Mutating a nanobody against a Dyella DsbC/G N-terminal domain protein

The surface this nanobody covered in the models was a stretch of exposed strand, flanked by helices and by loops with acidic side chains. It belongs to a Dyella protein annotated as containing a disulphide bond isomerase DsbC/G N-terminal domain. All structures and binding outcomes here were computed, and none came from an assay.

Target sequence: MRRRNTMLHALTLFLAFSGAAAAASPTPCDGVDRHLTDSQKAQWAAPIAKQFGVAKVDVLQSFAYGHWRIVYAATHETDEVFLFYAGDPTTSRYVTLWGGAAMEDEEAEIRAWALKDAPGIPERLAACFAWHVSKHRDM

Starting nanobody: QVQLVESGGGLVQVGGSLRLSCVVSGSISDNSFMGWYRQAPGKRREMVADINSERGTVYAGSVKGRFTISRDNAKKTSYLQMNNVKPEDTGVYYCRLRQDDDYWGQGTQVTVSS

Backbone model:
Amino acid sequence: MRRRNTMLHALTLFLAFSGAAAAASPTPCDGVDRHLTDSQKAQWAAPIAKQFGVAKVDVLQSFAYGHWRIVYAATHETDEVFLFYAGDPTTSRYVTLWGGAAMEDEEAEIRAWALKDAPGIPERLAACFAWHVSKHRDM
Amino acid sequence: QVQLVESGGGLVQVGGSLRLSCVVSGSISDNSFMGWYRQAPGKRREMVADINSERGTVYAGSVKGRFTISRDNAKKTSYLQMNNVKPEDTGVYYCRLRQDDDYWGQGTQVTVSS
């Protein structure tokens, strides 16, 4: 049975080499939603300021995974603070906070702290937070 | 039914130390925040420090490195250790407990004299 050896069309396949940008190294924050809109900043500022106990905050960053969210805020009276929410910042209260600096060698300790002090936080979000504060520094 | 009573205020010389205590009567929830605020004459009340847990703390920039907040859950007490005090630390110090509701003490006067 030689029917399957029909003509091979010698198609020279020109691979279009799209310039693949060098992929950035994976981080523990891969899959964490860092999107933050001006509308969210405006909506969250007053409820957060009231709960925290300062006159006003500026919402600087958001780290979301599942229904959890960490909000990074400037308070203008204290160190900038990470506020941990098991829900929407406008309708729930933060369950713990982190203020001040973190050293590069504290990543594992900070991850363990987040898992303990924010019970139910996804491991991805705790890992992202610990990596962010110890490796990226709050800028 | 939840009440906060500050103690330990008074007169202290510049460069000196003072320890404030805040005792909670009534129930404290497992996940609560204890804080210290201060108000100088003619100024608004400002946060000094807040604590949820040993590593879950935040400080005002003006007191960082000089003041330490801590809590003893068995005694339902927060502490503010004030070291190397300055004239600008003068004011009424209020403790705060935040849990289901928001509770404030009546305040204790701290006066820093030269």

Numbering runs sequentially along each chain, without an antibody scheme. Each mutant was made from, and compared with, the best design so far, initially the starting nanobody.

With V58Y made, predicted recognition of the target deteriorated sharply. The binder's Val58, in CDR2, had rested against target Phe52, Thr78, Leu97 and Gly99, whereas the tyrosine mutant could not be placed reliably. A large ring probably did not fit where the compact valine had.

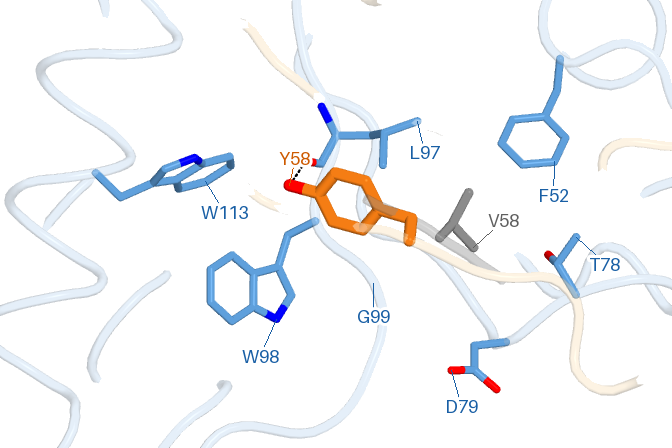
V58Y near target Phe52, Thr78, Leu97 and Gly99, with the old side chain gray, the new one orange and target residues blue. Throughout, dashed lines are the polar contacts of just the one model drawn; the text goes by what most predictions agree on, which may be fewer bonds.

The T57G variant was predicted to bind far worse. Thr57 in CDR2 had made a backbone-to-backbone hydrogen bond with target Gly99, and the mutant's placement was uncertain. Glycine can make that bond too, so the contacts alone did not explain the loss, though added loop flexibility might.

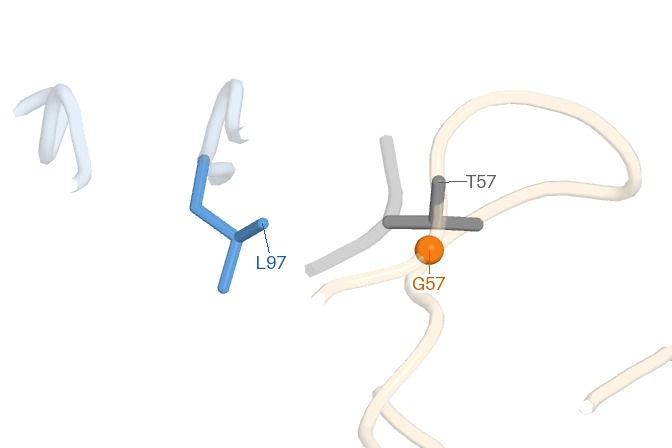
T57G beside target Leu97.

When S53Q went into the binder, computed affinity fell a long way. Ser53 in CDR2 had hydrogen bonded to Trp113 and Asp117 on a target helix. Glutamine kept no consistent contact, and the binder's Val58 lost touch with target Gly99. Although polar, glutamine was probably too long to replace the short hydroxyl.

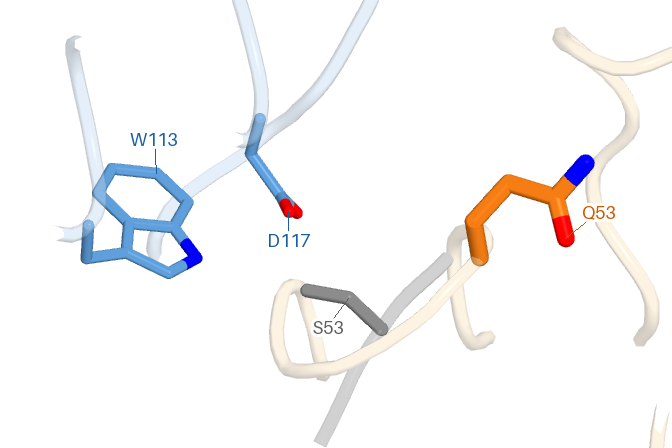
S53Q with target Trp113 and Asp117.

Put simply, N31H left the modelled binder sticking about as tightly as before. Asn31 in CDR1 had only grazed target Val95. Histidine leaned on target Pro119, while the binder's Val58 lost contact with Thr78. The exchange brought no clear gain, so Asn31 stayed.

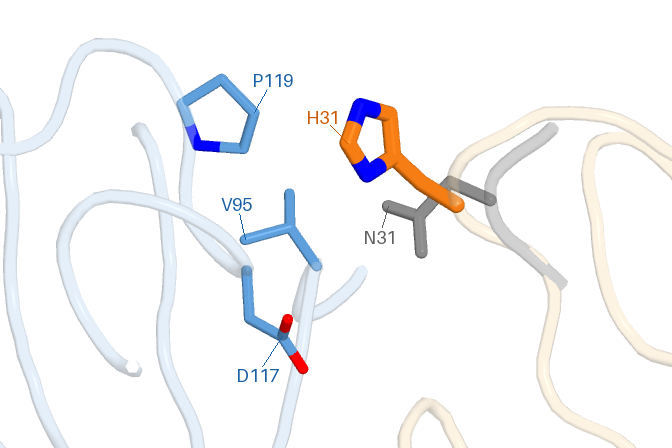
N31H among target Val95, Asp117 and Pro119.

In silico, F33Y lowered affinity greatly. Phe33 in CDR1 had lain across target Tyr94, Val95, Thr96 and Leu97, and with tyrosine the complex had no trustworthy arrangement. The only addition was a hydroxyl, which suggested that this patch preferred a plain nonpolar ring.

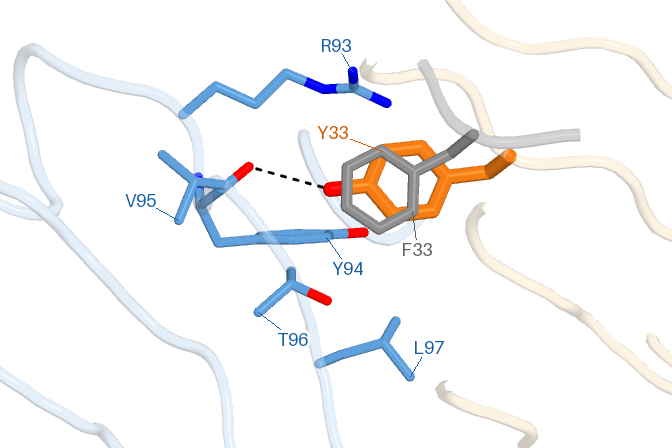
F33Y against the target stretch from Arg93 to Leu97.

Once S53I was made, modelled recognition became much poorer. The serine's hydrogen bonds to target Trp113 and Asp117 gave way to a complex too uncertain to read. Isoleucine adds bulk and has no side-chain hydrogen bonding group, a likely mismatch beside an aspartate.

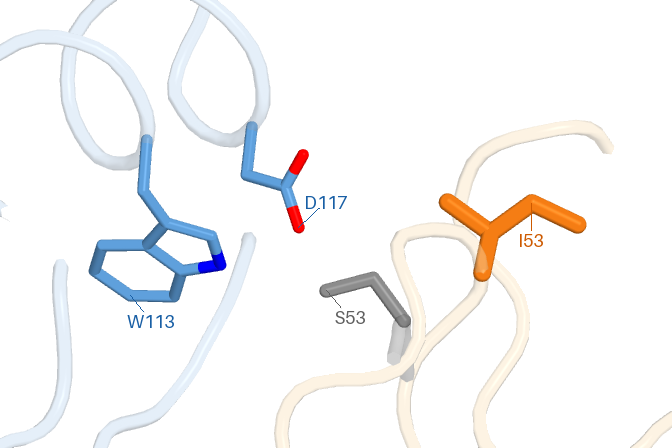
S53I laid onto the earlier design's pose, with target Trp113 and Asp117.

The F33W variant bound far worse in the prediction. Where the binder's phenylalanine had covered target Tyr94 through Leu97, tryptophan yielded no dependable binding position. Being aromatic was evidently not enough, and the larger ring system may have crowded the strand.

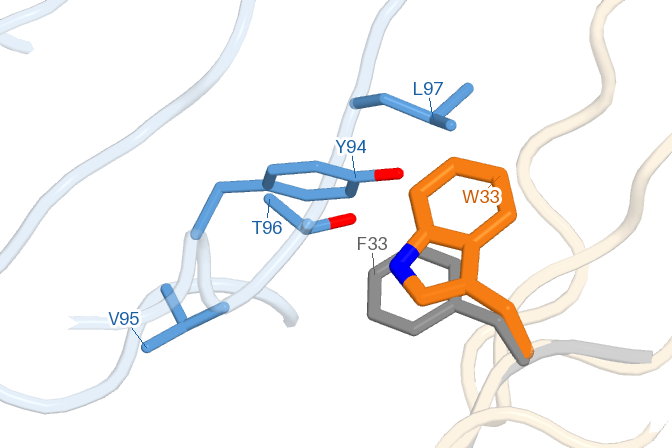
F33W laid onto the earlier design's pose, over target Tyr94, Val95, Thr96 and Leu97.

Putting S53Y into the binder made predicted affinity drop steeply. No credible arrangement replaced the one in which serine bonded to target Trp113 and Asp117. Tyrosine has a hydroxyl too, but carries it at the far end of a ring, presumably well past those partners.

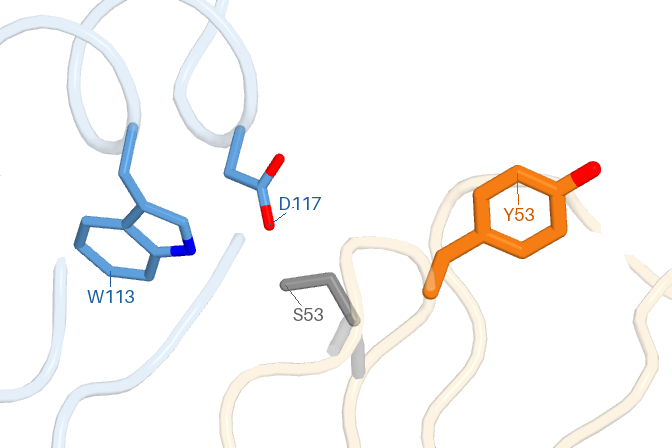
S53Y laid onto the earlier design's pose, next to target Trp113 and Asp117.

In short, R96N made the modelled binder stick less tightly. Arg96 in CDR3 had hydrogen bonded to the backbone of target Gln51 and Phe52, and asparagine, probably too short, found no lasting partner. The binder also lost the bond from Tyr37 to the Phe52 backbone and the packing of Arg98 against target Tyr94.

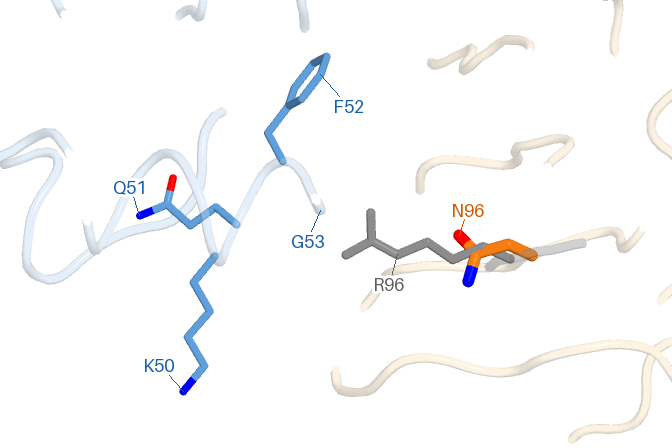
R96N near target Lys50, Gln51, Phe52 and Gly53.

By computation, S53H reduced affinity severely. Histidine merely brushed target Lys116 and Asp117, in place of serine's hydrogen bonds. Other CDR2 contacts appeared, including a salt bridge from Glu54 to target Lys116, but Thr57 and Val58 both let go of target Gly99. The ring seemed to displace the loop, at a cost the new contacts did not repay.

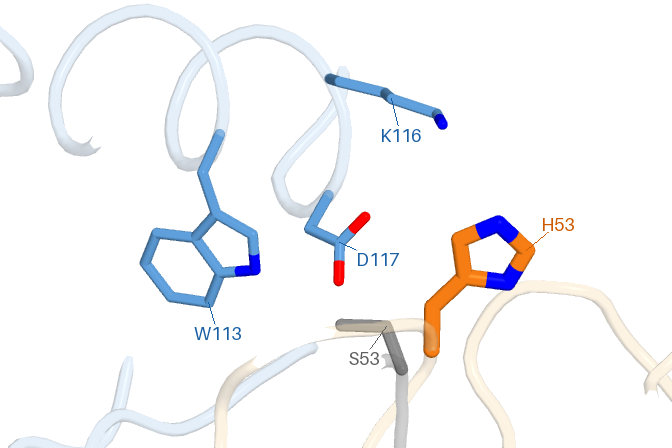
S53H with target Trp113, Lys116 and Asp117.

With R98V made, predicted recognition improved. Arg98 in CDR3 had hydrogen bonded to target Tyr94 and the Gln51 backbone, but it also sat close to the target's positively charged Arg93. Valine nestled against Arg93 instead, so relief of repulsion was a plausible reason for the gain.

Contacts changed elsewhere too. The binder's Asp30 and Asn31 gained backbone-mediated hydrogen bonds with target Lys116, and Asn31 met Asp117, while Met47 lost target Thr78, Asn52 lost its bond to Thr96, and Ser53 lost its bond to Trp113. R98V was carried forward as the best design so far.

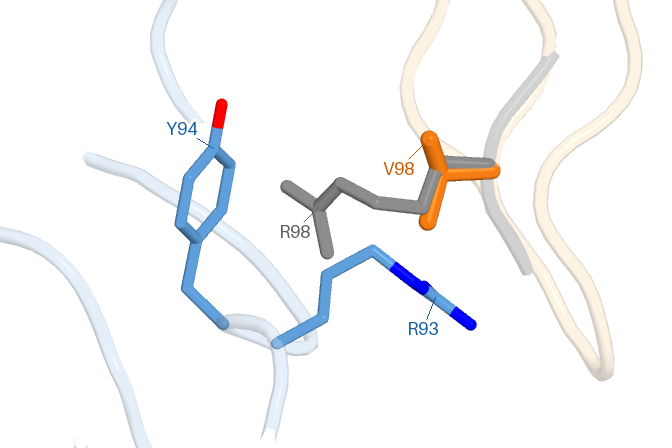
R98V with target Arg93 and Tyr94, the old binder laid onto the new pose.

The G56S variant, built on R98V, was predicted to bind better. Gly56 in CDR2 had scarcely reached target Gly99. Serine settled against target Trp98 and hydrogen bonded to the Gly99 backbone, although the binder's Ser53 gave up a backbone bond to Asp117. A small polar side chain apparently filled unused space, and R98V+G56S became the best design so far.

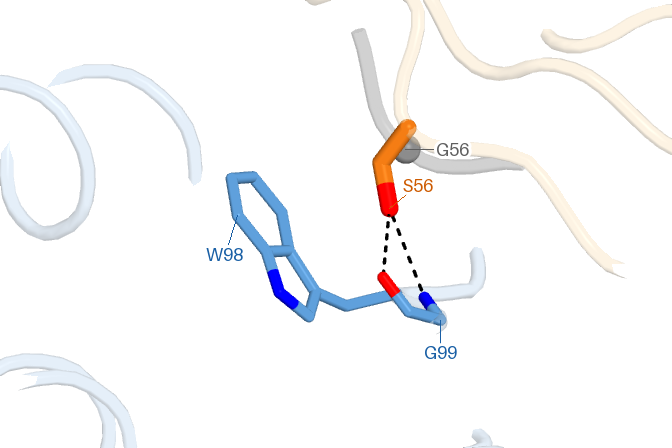
G56S beside target Trp98 and Gly99.

When S53T was added, computed affinity held about level. In this background Ser53 bonded to target Lys116 and Asp117; threonine kept a bond to Asp117 and also pressed against it. The binder's Asn31 lost its hold on Lys116, and Glu54 came near the like-charged target Glu109, while Arg96 moved away from target Arg93. A short hydroxyl-bearing side chain seemed sufficient, but serine was retained.

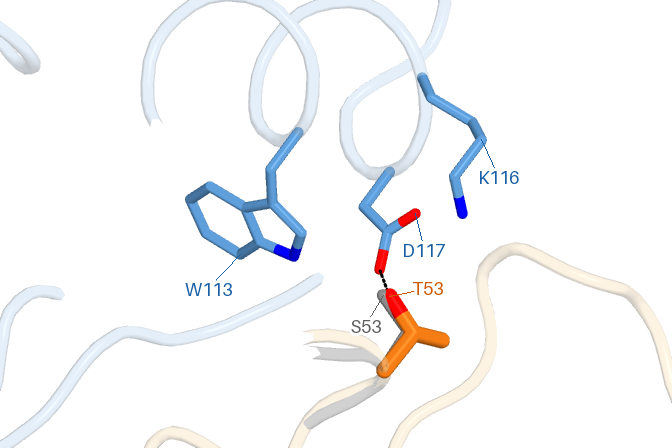
S53T with target Trp113, Lys116 and Asp117.

Put plainly, D102N made the binder stick far less tightly in the model. Asp102 in CDR3 had formed a salt bridge with target Arg93, and neutral asparagine made no persistent contact. The binder shifted, and its Asp30 and Asn31 came away from target Lys116. Since the side chains are similar in size, the missing charge was the likely cause.

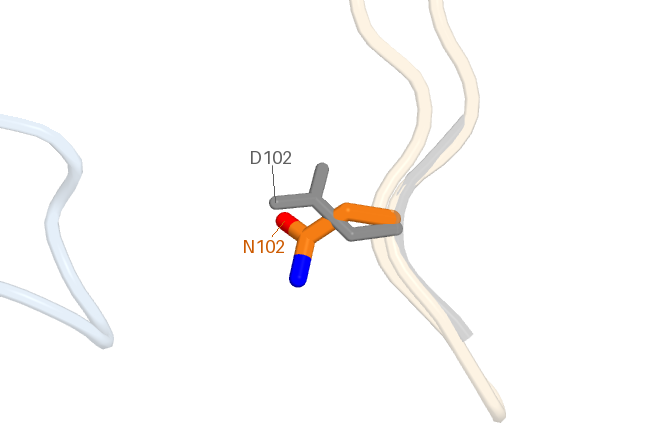
D102N with the old binder laid onto the new pose and no target residue close enough to draw.

In silico, F33Y lowered affinity on the R98V+G56S background as well, plainly but less drastically than before. Tyrosine kept phenylalanine's contacts with target Tyr94 through Leu97 and added a hydrogen bond to the Tyr94 backbone. However, the binder lost the Asp102 salt bridge to Arg93 and the packing of Asn31 against Lys116. Accommodating the hydroxyl may have cost more than its bond returned.

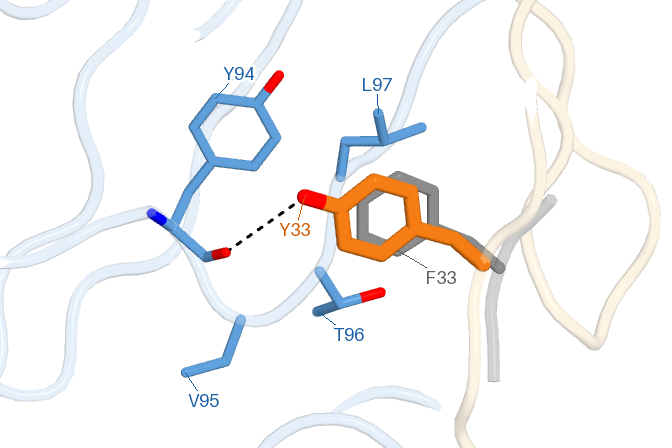
F33Y over target Tyr94, Val95, Thr96 and Leu97.

With Y59F made, predicted recognition continued essentially unaltered. Tyr59 in CDR2 had held target Asp79 through its own backbone, and phenylalanine did the same. The hydroxyl therefore looked dispensable, but removing it offered no clear benefit and the mutation was not kept.

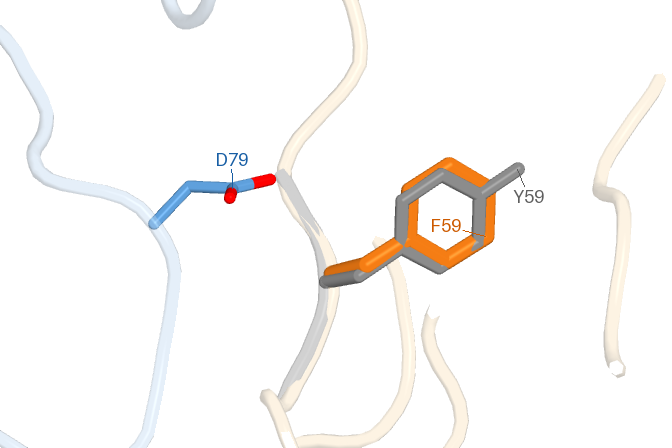
Y59F next to target Asp79.

The best design overall was R98V+G56S, predicted to bind far better than the start and with a confidently modelled interface.

Final nanobody: QVQLVESGGGLVQVGGSLRLSCVVSGSISDNSFMGWYRQAPGKRREMVADINSERSTVYAGSVKGRFTISRDNAKKTSYLQMNNVKPEDTGVYYCRLVQDDDYWGQGTQVTVSS

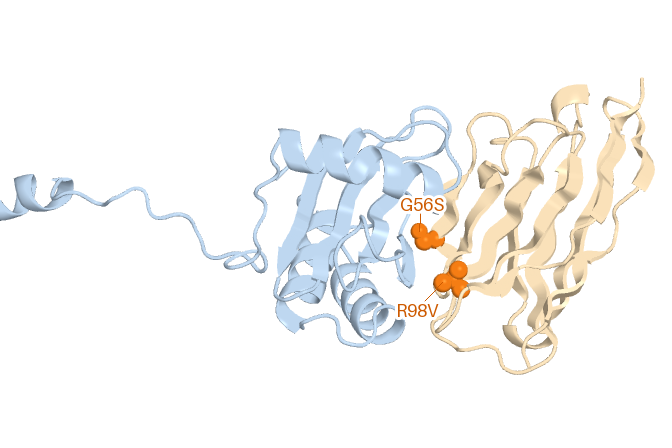
The whole final complex, with the target pale blue, the binder pale orange and side chains that differ from the start as orange spheres.

For this target, the predictions favored close-fitting side chains along the exposed strand. Binder position 33 did best with phenylalanine over target Tyr94 through Leu97, and position 58 with valine, rather than tyrosine, against target Phe52. In CDR2 they favored serine or threonine at 53 facing target Asp117, serine at 56 beside target Trp98 and Gly99, and threonine over glycine at 57. Position 59 held target Asp79 by its backbone and accepted either tyrosine or phenylalanine, while 31 tolerated asparagine or histidine in the starting design.

Around target Arg93, the predictions favored a negative charge at binder position 102 and neutral valine over arginine at 98. That was no general rule against arginine, since Arg96 did better than asparagine in the starting design and remained in the final one, bonded to target Tyr94. The changes to avoid were larger rings at 33, a bulky ring at 58, long or bulky side chains at 53, glycine at 57, asparagine at 96 and loss of the charge at 102.